The target is a PRC-barrel domain-containing protein from a Candidatus Bathyarchaeota archaeon.

Target sequence: MKLDLKKYYTREEIGGKEVIESEAKKVGVVRDMAFSMEGKVVLILDKFGKKGELEEAFLPFDKILKVGDVILIKSASDLEAPSIPGKICPNCKNRNPHNANYCIKCGITLPKEKRAKKKEQARRGLVRG

Starting binder: QNNYIEYFIEYFKEDEELFQKLIKEVMIEMGVKDDEEYYRFGDDEKEEFFDLFIEKLEKELNQ

Backbone model:
Amino acid sequence: MKLDLKKYYTREEIGGKEVIESEAKKVGVVRDMAFSMEGKVVLILDKFGKKGELEEAFLPFDKILKVGDVILIKSASDLEAPSIPGKICPNCKNRNPHNANYCIKCGITLPKEKRAKKKEQARRGLVRG
Amino acid sequence: QNNYIEYFIEYFKEDEELFQKLIKEVMIEMGVKDDEEYYRFGDDEKEEFFDLFIEKLEKELNQ
């Protein structure tokens, strides 16, 4: 059980696995992972939607049945939707994660979150003032 | 290999309370107060959180 997690377990190495449900249907592809303040760990998926849409979905670790070349879950209903509304790509209309810098479907740069920008703008205004 | 994620998931399932503890420790170290703040992280902050968590987990699993 001697593990060197720091050298091998990077966020980039997590992405790319396909998620398959029990009827062998493709559900989505792992993009990243996240933690919750309640102590849950989830995979962040680009879930396949209709007509080539990609939707952010969360896959709790406790819903994962098996991990190999693919990730197996019982049902697509085990996925959770983000609680914060996504932002719409002005180019392709795909709904993206609210904190996305780039559209997960077409790759263009997305607007930054106004709340963080508002705080920074206030500081800049004070300095100039 | 990509089995790192398999081990990670298995560790979580075997000791969810350990994961809760370690996540809260990293939250304190980084000053993260809620899920919304974590969810807004850019890539650098997410990487730092992840790295700190992995460091703590490794210590717990090895001693």

All structures and binding effects here are model predictions, and experiments might show something different.

## Mutant 1

V32G/D34L/E55W leaves predicted binding unchanged, so the starting design remains the template, the best design so far on which each mutant is built. The binder's loop residues Val32 and Asp34 only graze target Met37; Gly32 still does, while Leu34 finds no lasting partner. In helix 4, Trp55 gives up Glu55's contact with target Lys6. The pose shifts, but neither new hydrophobic side chain settles against the target.

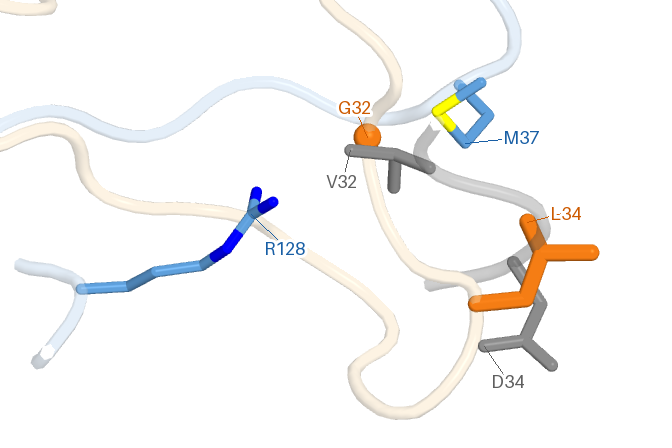
V32G and D34L near target Met37 and Arg128, with old side chains in gray, new ones in orange and target residues in blue. The close-ups each come from a single predicted structure, whose polar contacts are dashed; the text goes by what most predictions agree on, which may be fewer bonds.

## Mutant 2

With Y11A/L61P, predicted binding is reduced. Binder Tyr11 in helix 1 only brushes target Leu3, whereas Leu61 at the end of helix 4 packs against it. Neither replacement holds a contact, and binder Glu58 loses Leu3 too. I suspect the proline, which removes a hydrophobic contact and tends to disrupt helices, though the edits are not separated.

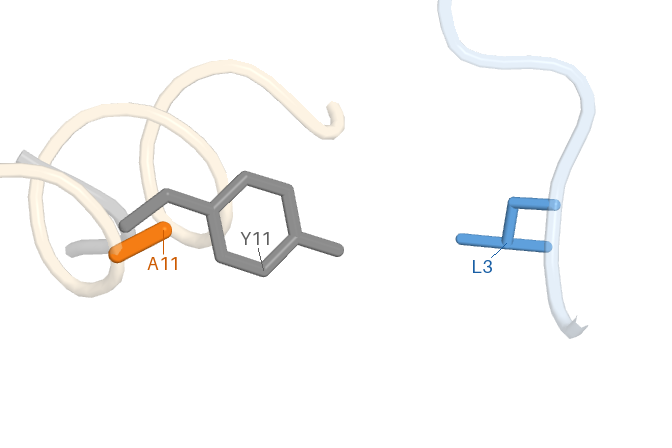
Y11A beside target Leu3.

## Mutant 3

F12Y/E47I/F49L makes no appreciable difference to predicted binding. Tyr12 in helix 1 keeps the phenylalanine's contacts with target Val41 and Phe61 and also reaches Asp62. In helix 4, Leu49 still covers target Phe35, but Ile47 cannot form Glu47's salt bridge with target Arg11. Either these changes matter little or they cancel.

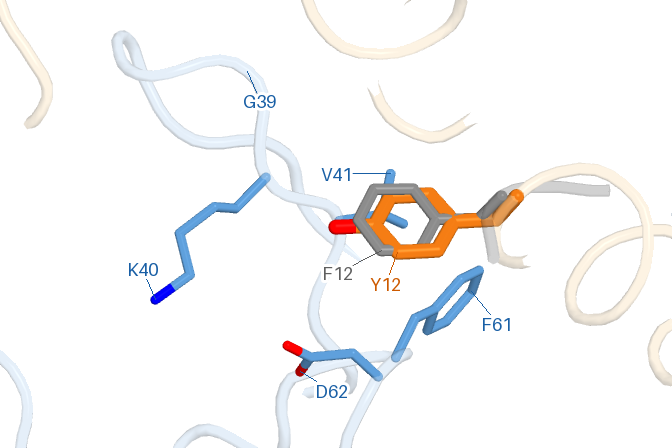
F12Y with target Val41, Phe61 and Asp62.

## Mutant 4

I9Y/Q20E improves predicted binding and becomes the template. Binder Ile9 in helix 1 lies against target Phe61 and Ile64. Tyrosine keeps both, extends to Val67 and hydrogen-bonds to the Ile64 backbone, which binder Lys13 lets go. In helix 2, Glu20 stays on target Gly39 but loses the glutamine's hydrogen bond to the Glu38 backbone. Tyr9 seems the likelier contributor, with a ring for the hydrophobic patch and a hydroxyl for the exposed main chain.

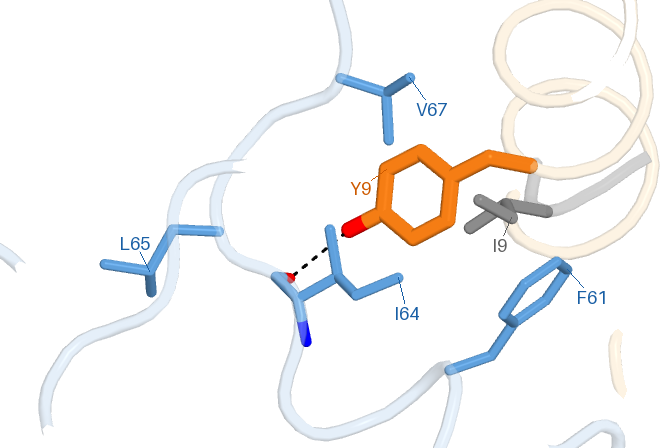
I9Y with target Phe61, Ile64, Leu65 and Val67.

## Mutant 5

Y4I/F12Y/M27F gives improved predicted binding, and all three edits join the template. In helix 1, Ile4 covers target Tyr9 and Ile14 as the tyrosine did, while Tyr12 stays on target Phe61 and turns a simple contact with Asp62 into a hydrogen bond. In helix 2, Met27 touches only target Met37, but Phe27 spreads across Phe35, Ser36 and Met37. That broader coverage is a plausible source of the gain, especially as F12Y came with no net benefit in mutant 3.

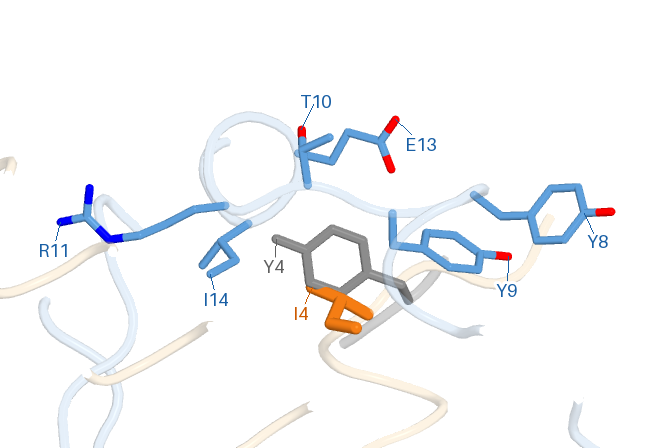
Y4I with target Tyr9, Ile14 and neighboring residues.

## Mutant 6

For N2F/I23E/Y38V, predicted binding is sharply reduced, and the binder cannot be placed with confidence, so only the old contacts can guide us. In the template, Asn2 makes a backbone hydrogen bond to target Tyr9. Ile23 in helix 2 rests on target Phe35, Gly39 and Lys40, and Tyr38 in helix 3 lies on Ala34 and Phe35, hydrogen-bonding to the latter's backbone. Putting a charge beside Phe35 while removing a neighboring ring could well be costly.

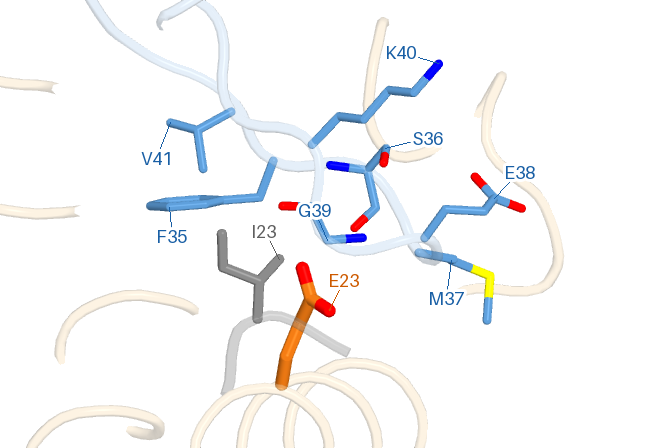
I23E with the target stretch from Phe35 to Val41.

## Mutant 7

Predicted binding is unchanged by I5V/Y7W/E16R. In helix 1, the shorter Val5 keeps target Ile14 and Leu43 but loses Val30, and Trp7 lies on target Tyr9 where the tyrosine touched Leu5. Arg16 in helix 2 removes a like-charge pairing with target Asp62, yet hardly reaches that residue and makes no salt bridge. The better charge match brings no net gain.

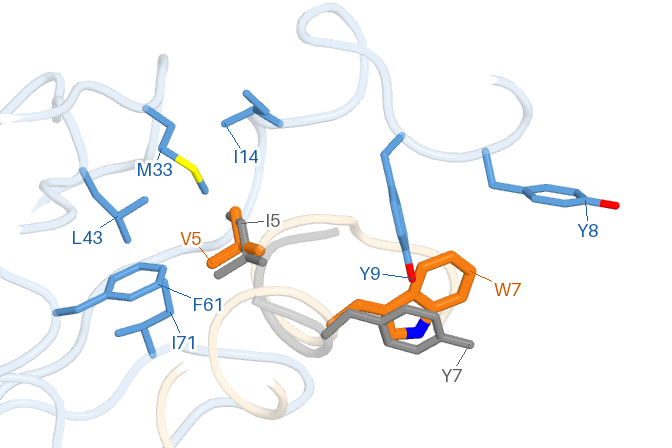
I5V and Y7W with target Tyr9, Ile14, Leu43 and Phe61.

## Mutant 8

N2I/E6Y/F8R reduces predicted binding by a large margin, and the pose shifts. Binder Phe8 in helix 1 normally sits on target Met33 and Phe61; Arg8 lies against Lys7 instead. Tyr6 leaves target Val67 for Lys7 and Tyr8, and Ile2 loses the backbone hydrogen bond to target Tyr9. Binder Tyr9 also comes off Phe61. My reading is that the hydrophobic patch cannot accommodate arginine's charge, though the other edits may contribute.

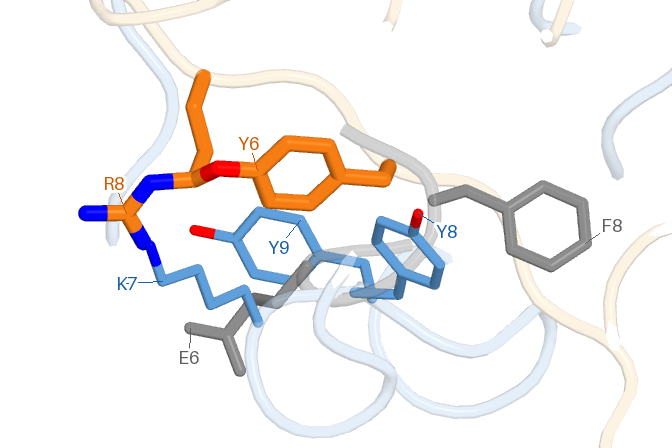
F8R and E6Y with target Lys7, Tyr8 and Tyr9, the old binder superposed on the new pose.

## Mutant 9

I4S/Y38V leads to reduced predicted binding. Ser4 keeps target Tyr9 and hydrogen-bonds to the Tyr8 backbone, but no longer covers Ile14. Val38 loses the tyrosine's hold on target Ala34 and Phe35, backbone hydrogen bond included, and meets Met37 and the tail residues Gly125 to Val127 instead. Both mutants carrying Y38V fare worse, which suggests that Tyr38 matters, although neither tests it alone.

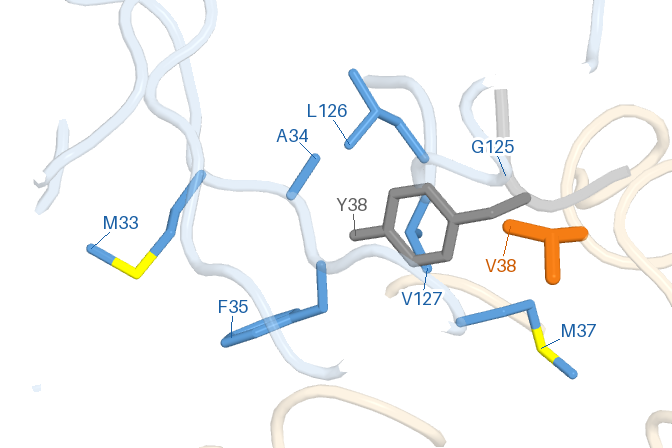
Y38V with target Ala34, Phe35, Met37 and Gly125 to Val127.

## Mutant 10

After I5L/D34S, predicted binding stays where it was. Leu5 in helix 1 retains target Ile14 and Leu43 and trades Val30 for Lys17, while Ser34 skims target Met37 much as the aspartate did. One aliphatic side chain appears to stand in for another here.

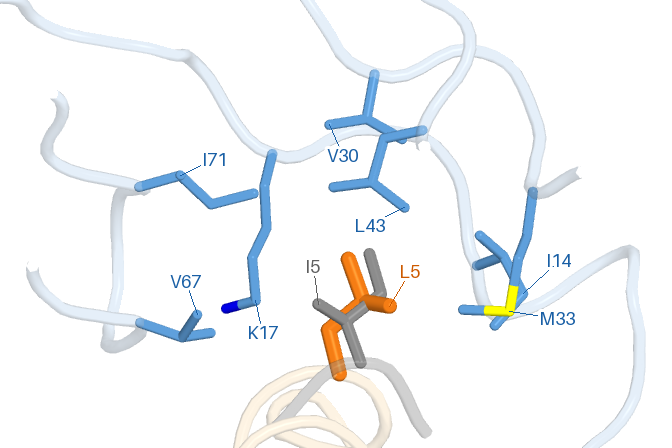
I5L with target Ile14, Lys17, Val30 and Leu43.

## Mutant 11

F8W/F27Y/V32A shifts the pose but leaves predicted binding unchanged. Trp8 keeps target Met33 and Phe61 and adds Leu5 and Phe35. Tyr27 gives up target Phe35 while gaining a hydrogen bond to the Met37 backbone, which binder Asp35 loses. Ala32 drops a marginal contact with Met37. The larger ring at position 8 is accommodated, but the contacts seem mostly redistributed.

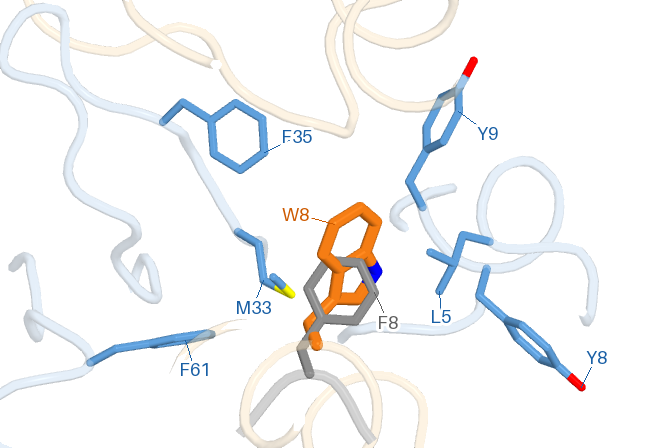
F8W with target Leu5, Met33, Phe35 and Phe61.

## Mutant 12

K24A/E55L has no clear effect on predicted binding. Binder Lys24 in helix 2 lies against target Glu38, and Glu55 in helix 4 just reaches target Lys6. Neither replacement keeps its contact, while binder Asp51 picks up a salt bridge with Lys6. Both original contacts look dispensable.

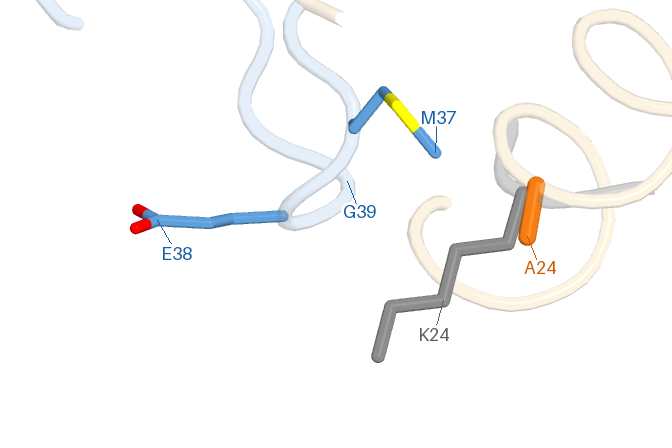
K24A with target Met37, Glu38 and Gly39.

## Mutant 13

With N3T/Y11V/K24R, predicted binding is unchanged. Thr3, near the binder's N terminus, settles against target Lys17, and Val11 loses the tyrosine's contact with target Leu5. Arg24 stays on target Glu38 and adds a hydrogen bond to its backbone, while binder Glu58 loses hydrogen bonds to the target's Leu5 and Lys6 backbone. Since alanine and arginine are both tolerated, position 24 seems to have little influence.

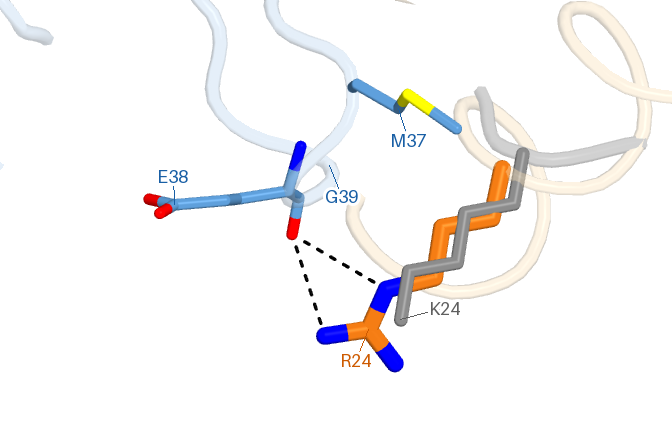
K24R with target Met37, Glu38 and Gly39.

## Mutant 14

N3D/D35Y leaves predicted binding level with the template. Asp3 turns the asparagine's faint contact with target Lys17 into a salt bridge. In helix 3, Asp35 lies on target Ser36 and Met37 and hydrogen-bonds to the Met37 backbone, whereas Tyr35 only brushes Met37. The gain and loss may offset each other, or both may be minor.

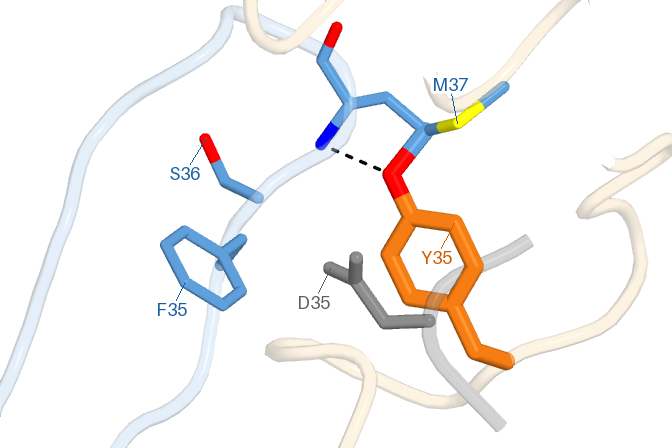
D35Y with target Phe35, Ser36 and Met37, the old binder superposed on the new pose.

## Mutant 15

Predicted binding is improved by I5L/Y7F/F8L, and these helix 1 edits are carried forward as the new template. Leu5 keeps the isoleucine's contacts with target Ile14, Val30 and Leu43 and adds Lys17 and Phe61. Phe7 adds target Tyr9 to its contact with target Leu5, and Leu8 holds Met33 and Phe61 as the phenylalanine did. Binder Glu47 also regains its salt bridge with target Arg11.

I5L brought no gain in mutant 10, so the benefit probably comes from its new neighbors or the combination. Perhaps the smaller residue at position 8 lets Leu5 seat more fully.

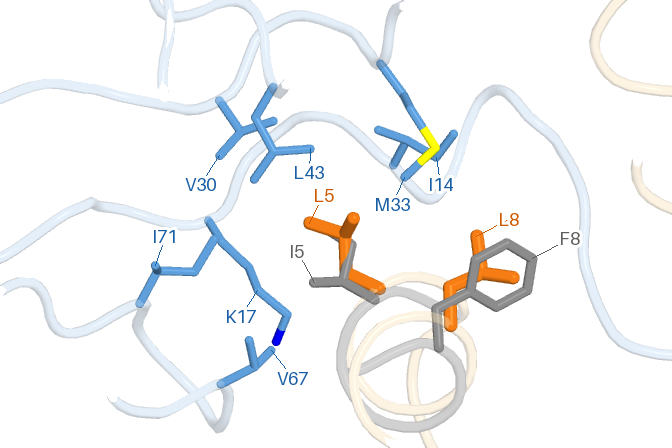
I5L and F8L with target Ile14, Lys17, Val30, Met33 and Leu43.

## Mutant 16

Q1P/I28E/I54L produces no real change in predicted binding. Pro1 gains a backbone hydrogen bond to target Tyr9, and position 28 in helix 2 has no lasting target contact as either residue. In helix 4, Leu54 touches target Lys6 where the isoleucine touched Leu5. The new charge is probably harmless because it lies outside the interface.

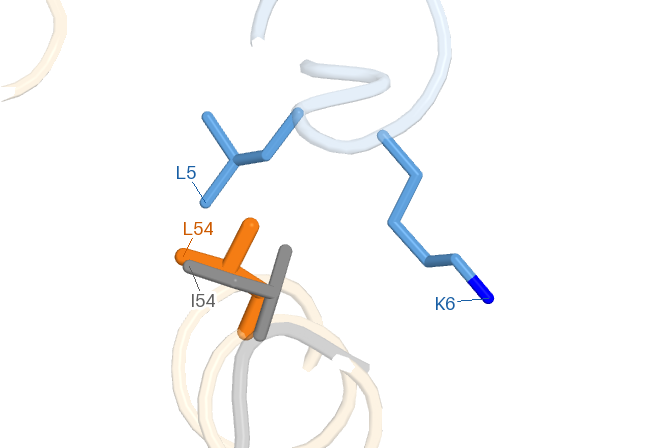
I54L with target Leu5 and Lys6.

## Mutant 17

N2P/D34S leaves predicted binding unchanged. Pro2 makes a backbone hydrogen bond to target Tyr9, which Asn2 only skims in this template, and Ser34 remains at the fringe of target Met37. Neither loop position appears to carry much weight.

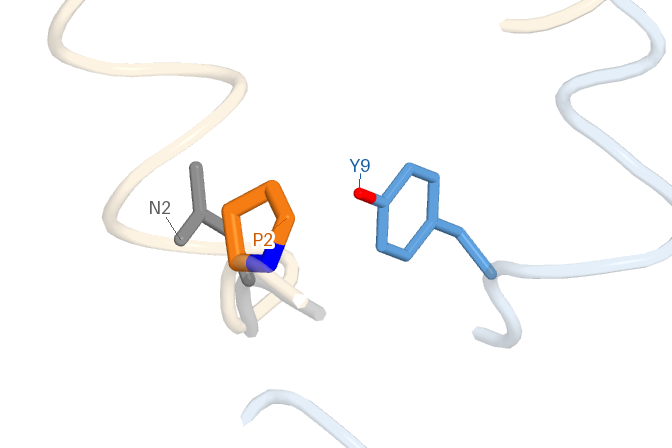
N2P beside target Tyr9.

## Mutant 18

For Y11L/F27Y/D43Q, predicted binding holds steady. Tyr27 keeps the ring's contacts with target Phe35, Ser36 and Met37 and adds hydrogen bonds to the Phe35 and Met37 backbone. In helix 4, Gln43 replaces a salt bridge to target Arg11 with a hydrogen bond, and Leu11 loses a slight contact with target Leu3. As in mutant 11, the hydroxyl at position 27 finds a partner without a net benefit.

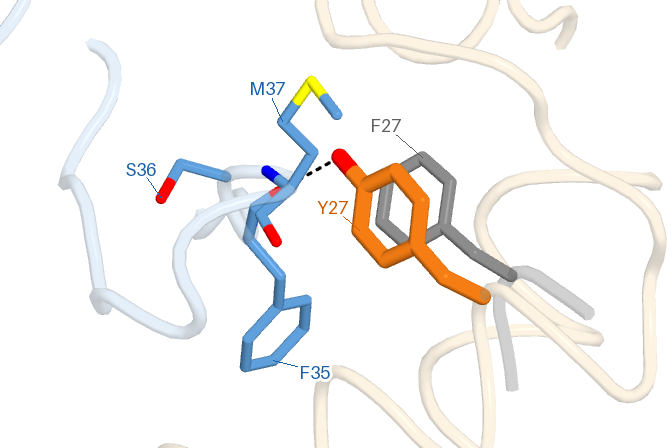
F27Y with target Phe35, Ser36 and Met37.

## Mutant 19

Y12T/N62L reduces predicted binding. Thr12 still touches target Phe61 but loses the hydrogen bond to Asp62, presumably being too short. At the binder's C terminus, Leu62 stays against target Leu3 but lacks the amide with which asparagine bonds to its backbone. Binder Phe19 also comes off target Val41. Either edit could be responsible, since each removes a hydrogen bond.

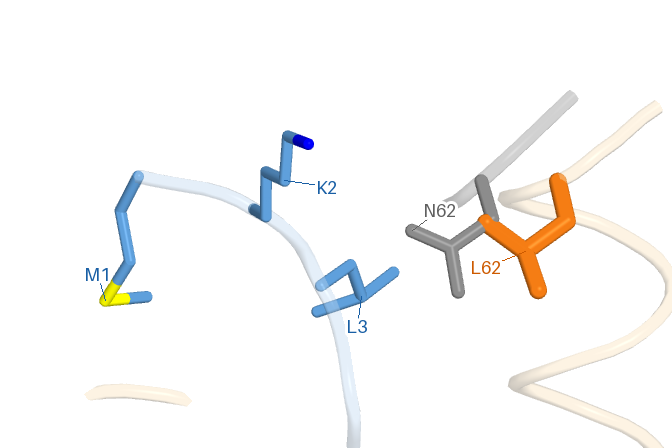
N62L with target Met1, Lys2 and Leu3.

## What the target wants

The best design is mutant 15, whose predicted binding is greatly improved over the start, with a confidently modelled interface. It carries Y4I/I5L/Y7F/F8L/I9Y/F12Y/Q20E/M27F.

Final binder: QNNILEFLYEYYKEDEELFEKLIKEVFIEMGVKDDEEYYRFGDDEKEEFFDLFIEKLEKELNQ

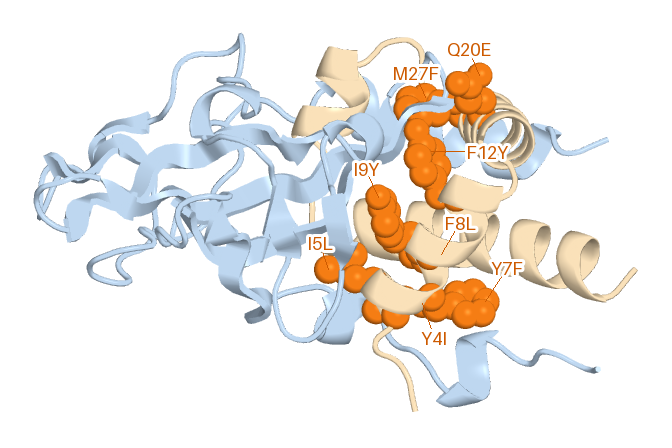
The final complex, with the target in pale blue, the binder in pale orange and side chains that differ from the start as orange spheres.

The predictions favor a hydrophobic face on binder helix 1. Ile4, Leu5, Phe7 and Leu8 together cover target Tyr9, Ile14, Val30, Met33, Leu43 and Phe61, and their combined fit seems to count for more than size. At binder positions 9 and 12 they favor tyrosines, whose rings lie on target Phe61 while their hydroxyls can reach the Ile64 backbone and Asp62.

Around target Phe35, they favor binder Ile23, an aromatic at position 27 and Tyr38. Helix 4 adds Phe49 and Phe53 there, sets Asp43 and Glu47 against target Arg11, and holds target Leu3 with Leu61 and Asn62. The salt bridges appear individually expendable, and binder positions 24, 32, 34 and 55 tolerate substitution.

The changes to avoid are charges at binder positions 8 and 23, small side chains at 4, 12 and 38, proline at 61 and loss of the amide at 62. Each was tested alongside other edits, so these warnings remain inferences from predicted binding.